Interviewer: What is the target, and where is its site?

Designer: It is Killer protein from Enterobacteriaceae. A nanobody is modelled against its N-terminal stretch and a neighbouring hydrophobic helical patch, bordered by charged residues. All structures and changes in binding here are computed, not measured.

Interviewer: The target sequence is: MIMNFRHKGLRDLFLLGKTSGVIPTQVKRLRHRLAVIDAACCLADIDMPGYRLHPLSGDRDGIWAISVSGNWRITFEFVNGDAYILDYEDYH

The starting nanobody, numbered sequentially rather than by an antibody scheme, is: QVQLVESGGGLVQAGGSLRLSCAASGFTSSIDVMAWFRRAPGKEREFVAAILAKSDYTFYTDSVKGRFTISRDHAKNTVSLQMNSLRPEDTAVYYCAALKTKRVEEENVDYWGQGTRVTVSA

This is the structural model for those sequences.
């Protein structure tokens, strides 16, 4: 289950249905990816085609990422079926 | 039957504080979110504050952030709204709400309390 957020726009989309804090063309993809993360019991449940689920390294060790569109990613910590500190990032 | 009973409303001068309480009972299914909404005279009911039941994560409408604090007492099954630095525009009926989904919109509220009136005088 999703437990908390870092990104205000992502939080507002998931919890309040507000689209103003995210890229409009990505809204449908974001909603679907957030629903998958929220329903997941383990990381394998998030390993969907096209998500490119992978761990981050270095000073971001313990953080997972999935692709949304282009260089945009959702990042999160995942512990015992729960997702924490959801963020929404543009990787360049 | 889930019942939500608000208390702590009243009349307060601008700059003052009030603490609202919501006693929750009768859970027959899991609740994902506890929230406060308010309806000002002549306006639509609007979201104020919410807390996620599992994680205690809190979030607020922008106009109350930094002044209002939502909290839970898990042992007493109560949700509170501490309202500081009150303004006349905070005058409203405040409603406790429980949702079975994490989409905190008025249309998705499963259970409403009766409301408690807060009046903030200039």
């Amino acid at each position: 289950m999703i437990m908390n957020f870092r990104h205000k726009g992502l939080r507002d989309l998931f919890l309040l249905g507000k689209t103003s804090g995210v890229i409009p063309t990505q809204v449908k993809r974001l909603r679907h990816r957030l629903a998958v993360i929220d329903a997941a019991c383990c990381l394998a449940d998030i390993d969907m085609p096209g998500y490119r689920l992978h761990p981050l390294s270095g000073d971001r060790d313990g953080i997972w990422a999935i692709s949304v569109s282009g260089n945009w990613r959702i990042t999160f910590e995942f512990v015992n079926g729960d997702a924490y500190i959801l963020d929404y990032e543009d990787y360049h | 039957q889930v019942q939500l009973v608000e208390s702590g409303g009243g009349l307060v001068q601008a700059g003052g504080s009030l603490r609202l309480s919501c006693a929750a009972s009768g859970f027959t299914s899991s609740i994902d979110v506890m929230a406060w909404f308010r309806r000002a005279p002549g306006k639509e009911r609007e979201f104020v504050a919410a807390i996620l039941a599992k994680s205690d994560y809190t979030f607020y409408t922008d106009s109350v952030k930094g002044r209002f604090t939502i909290s839970r007492d898990h042992a007493k099954n109560t949700v509170s709204l501490q309202m500081n630095s009150l303004r006349p525009e905070d005058t409203a009926v405040y409603y406790c709400a429980a949702l079975k989904t994490k989409r905190v919109e008025e249309e998705n509220v499963d259970y409403w309390g009766q409301g408690t009136r807060v009046t903030v005088s200039a």

The first round is R103I in CDR3. What happens?

Designer: Binder Arg103 only grazes target Phe14 and Leu15, yet the modelled interface deteriorates sharply. The variant has no reliable placement, and those faint contacts don't explain why.

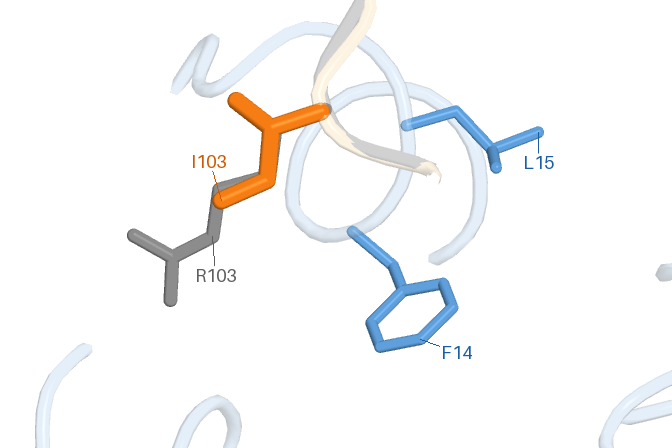
R103I beside target Phe14 and Leu15, with the old side chain gray, the new one orange and target residues blue. In every panel, a dashed line is a polar contact in that particular model; the discussion ignores those that don't recur across predictions.

Interviewer: What about D32R, in CDR1?

Designer: Binder Asp32 has no stable target partner. The substitution is predicted to diminish binding and leaves the docking uncertain, with no contacts to suggest a cause.

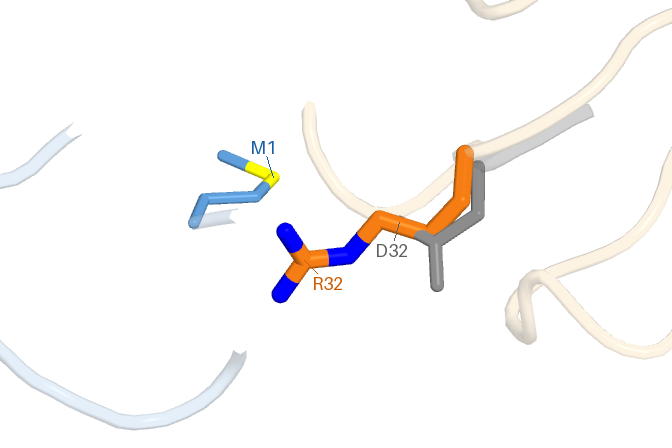
D32R near target Met1.

Interviewer: And D32R together with R103P and E105M?

Designer: Of the old residues, binder Glu105 makes the firmest contact, against target Leu16. The modelled interface deteriorates greatly. No dependable pose emerges, and the blame can't be apportioned.

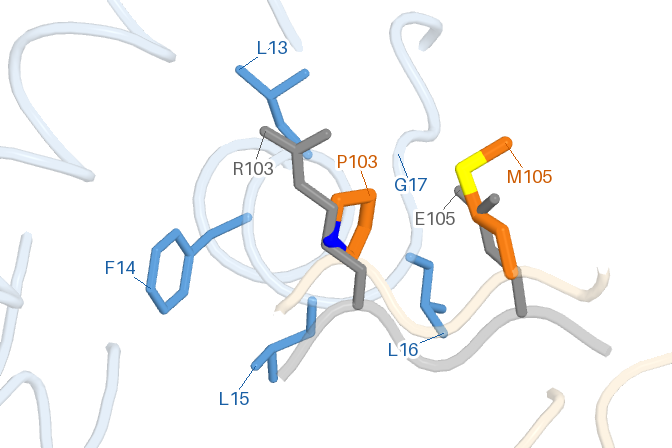
R103P and E105M beside target Leu13 through Gly17.

Interviewer: How do L52W, K102I and R103M fare?

Designer: Binder Leu52, in CDR2, brushes target Ile2, Met3 and Leu15. Binder Lys102 hydrogen-bonds to the target's Ile2 backbone, rests on Phe14 and forms a salt bridge with Asp38. Predicted binding diminishes steeply, with no settled pose. Losing lysine's polar contacts could contribute, as could tryptophan's bulk or the loss of Arg103.

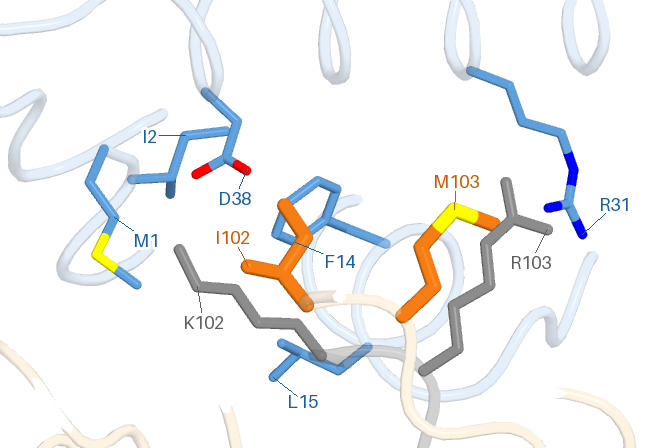
K102I and R103M with target Ile2, Phe14, Leu15 and Asp38.

Interviewer: What does Y57L do?

Designer: Binder Tyr57, in CDR2, lies against target Asn4, Phe5, Arg11 and Leu15. The modelled interface deteriorates severely, and placement becomes unreliable. Leucine probably cannot span loop and helix as the broad ring does.

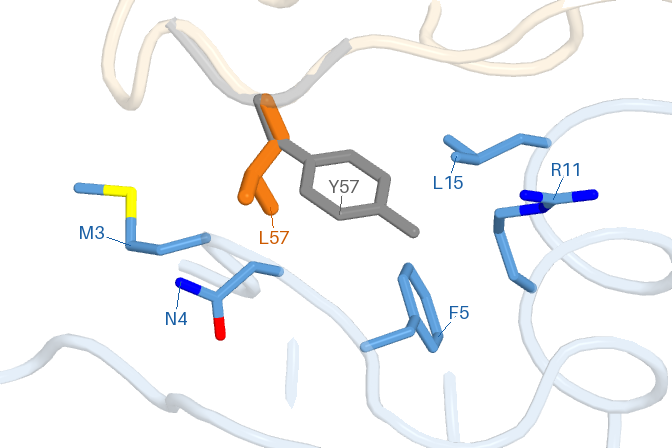
Y57L among target Asn4, Phe5, Arg11 and Leu15.

Interviewer: And nearby, S55D?

Designer: Binder Ser55 touches target Met3 and hydrogen-bonds to its backbone. Aspartate is predicted to diminish binding. The pose is uncertain, but a larger, charged group may fit poorly where a small hydroxyl meets backbone.

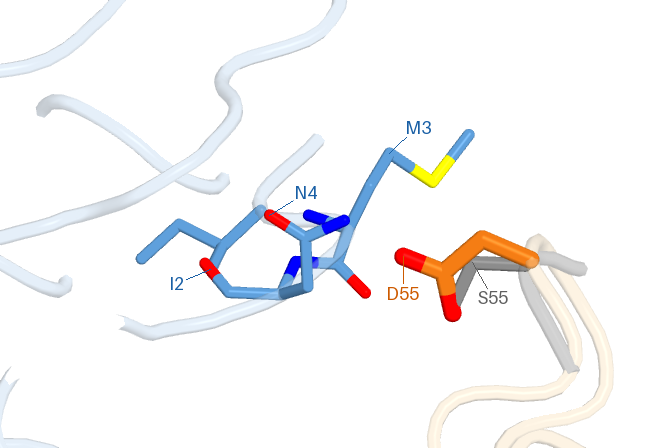
S55D beside target Ile2, Met3 and Asn4.

Interviewer: What comes of K54R, F59R and V104E?

Designer: Binder Lys54 contacts target Met1 and Met3 and pairs with Asp82. Binder Phe59 covers target Arg11, Leu15 and Leu16, while binder Val104 shares a backbone hydrogen bond with that Leu15. The modelled interface deteriorates greatly, leaving no convincing pose. New charges beside the leucines may be costly, though no substitution is isolated.

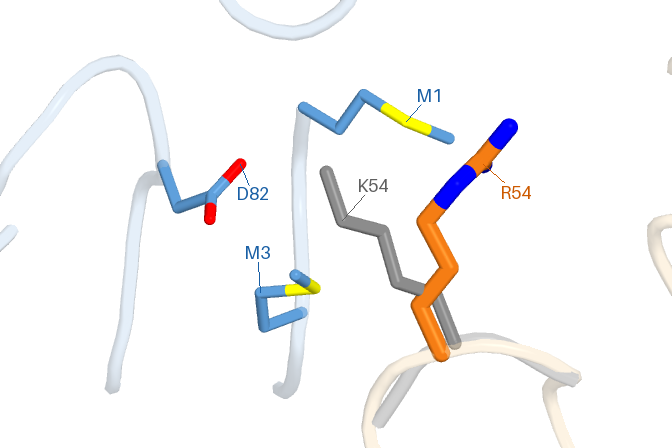
K54R with target Met1, Met3 and Asp82.

Interviewer: What about D32R, K102L and R103P?

Designer: The baseline is still the starting nanobody, with Asp32 free, Lys102 reaching target Ile2, Phe14 and Asp38, and Arg103 skimming the helix. This combination is predicted to boost binding greatly, and all three substitutions enter the baseline.

Binder Arg32 now lies against target Met1 and takes over the salt bridge to Asp38. Binder Leu102 nestles against target Phe14 and Leu15, and binder Pro103 against target Leu16 and Gly17, although binder Tyr57 loses target Phe5. The likely explanation is a division of labour: arginine satisfies the acid while CDR3 covers the hydrophobic patch. Both earlier Arg32 variants keep Lys102, which might compete for that acid.

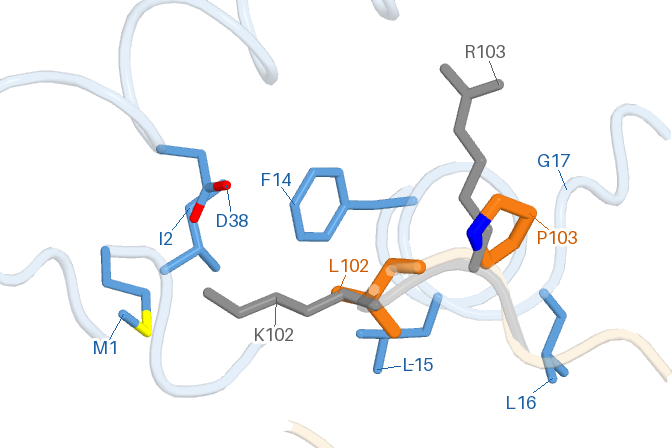
R103P and K102L with target Phe14 through Gly17 and Asp38.

Interviewer: From there, what do R32K, A53V and E105L do?

Designer: Binder Arg32 holds target Met1 and Asp38, binder Ala53 has no regular partner, and binder Glu105 now just skims target Leu16 and Gly17. The modelled interface deteriorates. Lys32 keeps the salt bridge but not the Met1 contact, Val53 stays free, and Leu105 grazes Leu16. The binder also loses Ser55's hydrogen bond and Asp62's salt bridge to target Lys8, perhaps through a shift in seating.

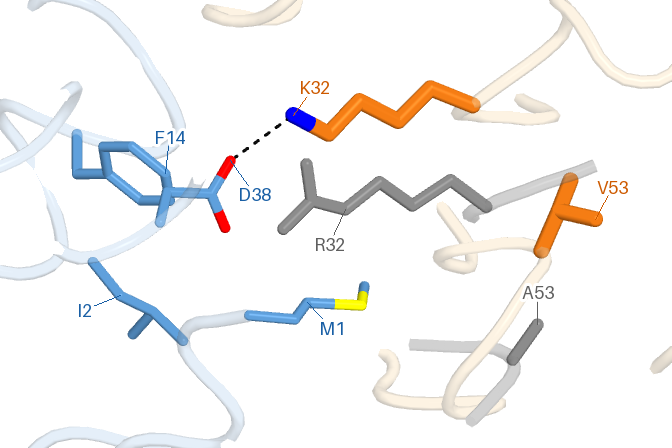
R32K and A53V near target Met1, Ile2, Phe14 and Asp38.

Interviewer: And L52Y, L102N and E105Y?

Designer: Binder Leu52 and Glu105 touch the target lightly, while Leu102 sits on target Phe14 and Leu15. Predicted binding diminishes sharply, without a trustworthy pose. Polar asparagine plausibly suits that patch poorly, but either tyrosine could also interfere.

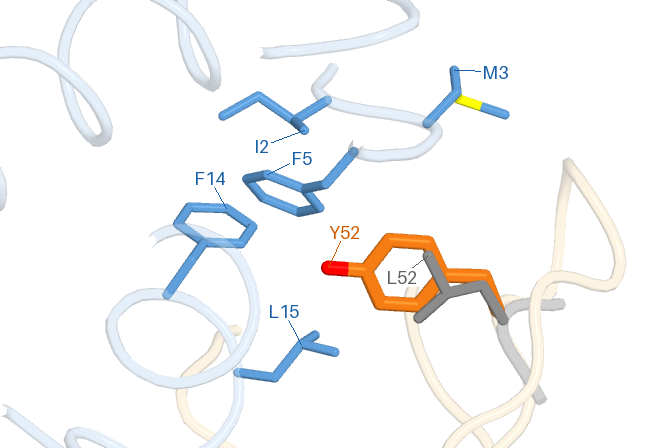
L52Y among target Ile2, Met3, Phe5, Phe14 and Leu15.

Interviewer: What does E105M do alone?

Designer: Binder Glu105 sits at the fringe of target Leu16 and Gly17. The modelled interface is essentially unchanged, so the baseline keeps glutamate. Methionine merely brushes Leu16, probably burying too little to matter.

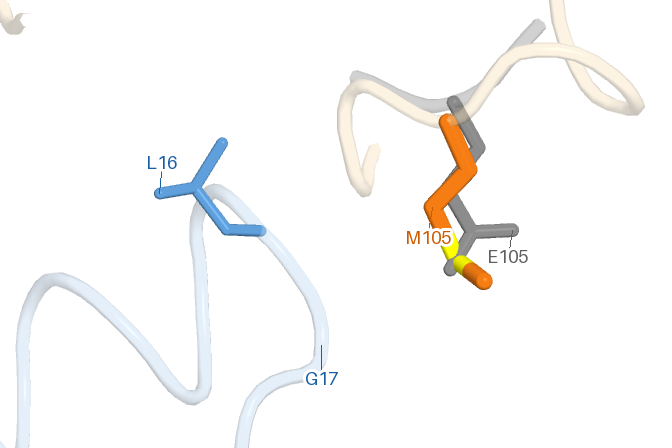
E105M beside target Leu16 and Gly17.

Interviewer: How about Y57P, L102I and P103E?

Designer: Binder Tyr57 meets target Asn4, Arg11 and Leu15, and the two CDR3 residues cover target Phe14 through Gly17. The modelled interface deteriorates drastically. No reliable docking remains, possibly because two packing regions are disturbed at once.

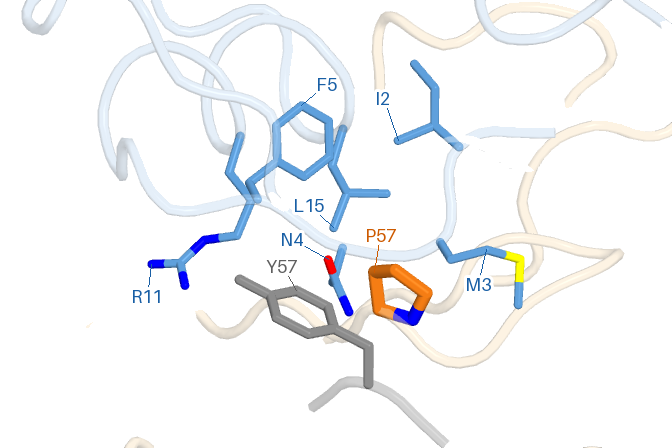
Y57P with target Asn4, Phe5, Arg11 and Leu15.

Interviewer: What happens with F59Y?

Designer: Binder Phe59 rests on target Leu15 and Leu16. Tyrosine is predicted to diminish binding greatly. Its placement is unresolved, but the added hydroxyl may be buried without a hydrogen-bond partner.

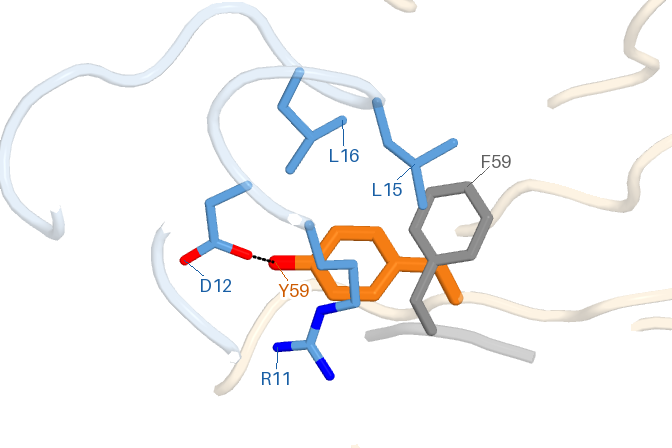
F59Y near target Arg11, Asp12, Leu15 and Leu16.

Interviewer: And Y57R?

Designer: Binder Tyr57 still spans target Asn4, Arg11 and Leu15. The modelled interface deteriorates severely, with no clear pose. Repulsion from Arg11 is possible, but leucine also fares badly, so losing the ring is the simpler inference.

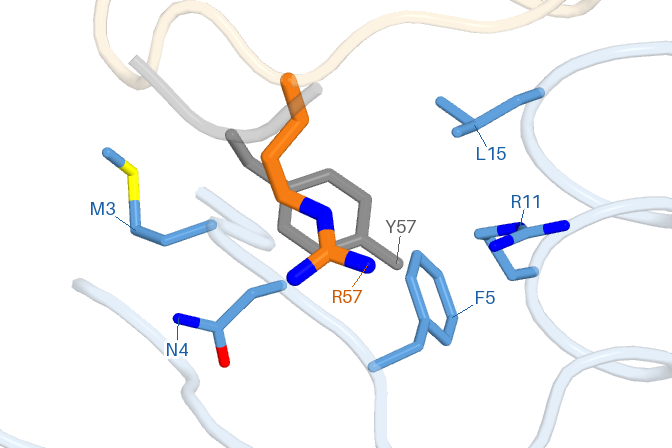
Y57R among target Asn4, Phe5, Arg11 and Leu15.

Interviewer: What about E106P, in CDR3?

Designer: Binder Glu106 makes no lasting target contact. The modelled interface improves, and Pro106 joins the baseline. Proline makes none either, so contacts don't explain the gain; it may stiffen the loop in a useful shape.

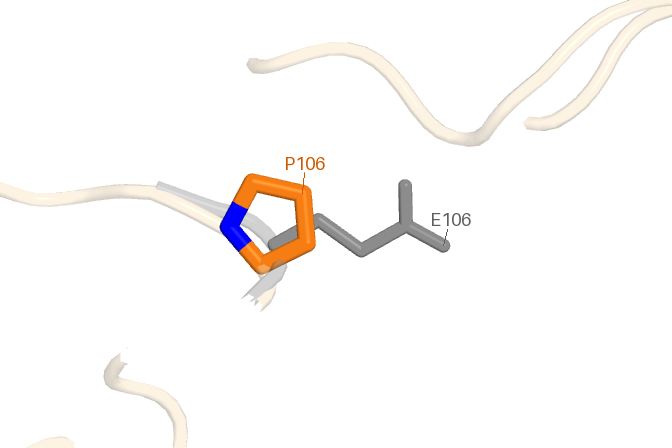
E106P, with no target residue close enough to draw.

Interviewer: How do R32K, L52F and E105L fare?

Designer: Binder Arg32 engages target Met1 and Asp38, binder Leu52 grazes target Ile2, Met3 and Leu15, and binder Glu105 is now free. Predicted binding diminishes greatly, and the docking is uncertain. Every aromatic tried at position 52 accompanies a large loss, suggesting crowding, though none is tested alone.

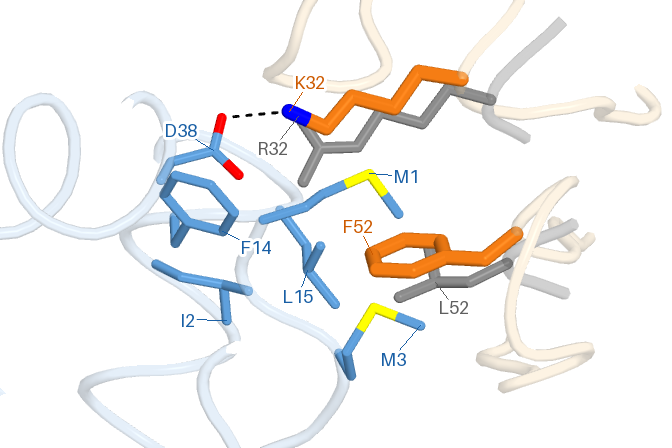
R32K and L52F with target Met1, Ile2, Met3, Leu15 and Asp38.

Interviewer: And T58P, in CDR2?

Designer: Binder Thr58 has no persistent target partner. Proline is predicted to boost binding and is carried forward. It adds no contact, and binder Phe59 loses one it makes with target Arg11 in the preceding baseline. Proline might instead steady the backbone between Tyr57 and Phe59.

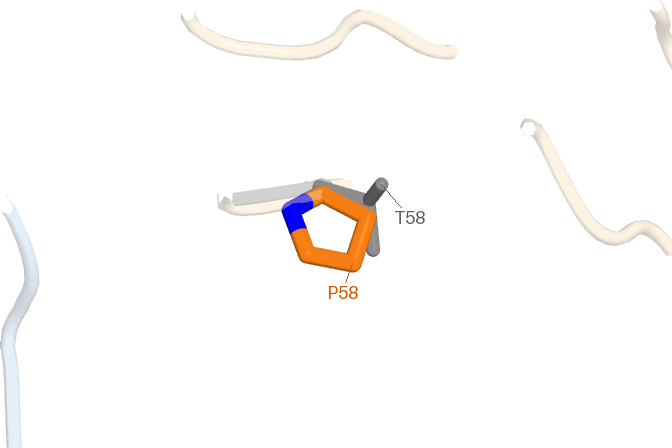
T58P, with no target residue near enough to show.

Interviewer: Which design is best overall?

Designer: The one carrying D32R, T58P, K102L, R103P and E106P. Its interface is confidently modelled, and predicted binding is far better than at the start. Its sequence is: QVQLVESGGGLVQAGGSLRLSCAASGFTSSIRVMAWFRRAPGKEREFVAAILAKSDYPFYTDSVKGRFTISRDHAKNTVSLQMNSLRPEDTAVYYCAALKTLPVEPENVDYWGQGTRVTVSA

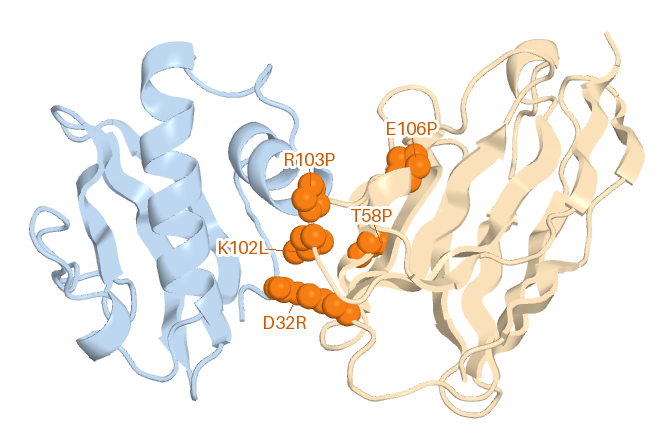
The final complex, with the target pale blue, the binder pale orange and side chains that differ from the start as orange spheres.

Interviewer: What does this target want from a binder?

Designer: The predictions favor nonpolar cover for target Phe14 through Gly17, supplied by binder Phe47, Phe59, Leu102 and Pro103, alongside Val104's backbone hydrogen bond. They favor the binder's aromatic Tyr57 between loop and helix, and its small Ser55 against the target's Met3 backbone. Around these, binder Arg32, Lys54 and Asp62 pair with target Asp38, Asp82 and Lys8 respectively, though Arg32 appears in a gain only together with Leu102 and Pro103. Prolines at binder positions 58 and 106 help without steady contact.

The predictions argue against replacing the binder's ring at 57, adding polarity at 59 or putting an acid at 55 and, less certainly, against bulky aromatics at 52.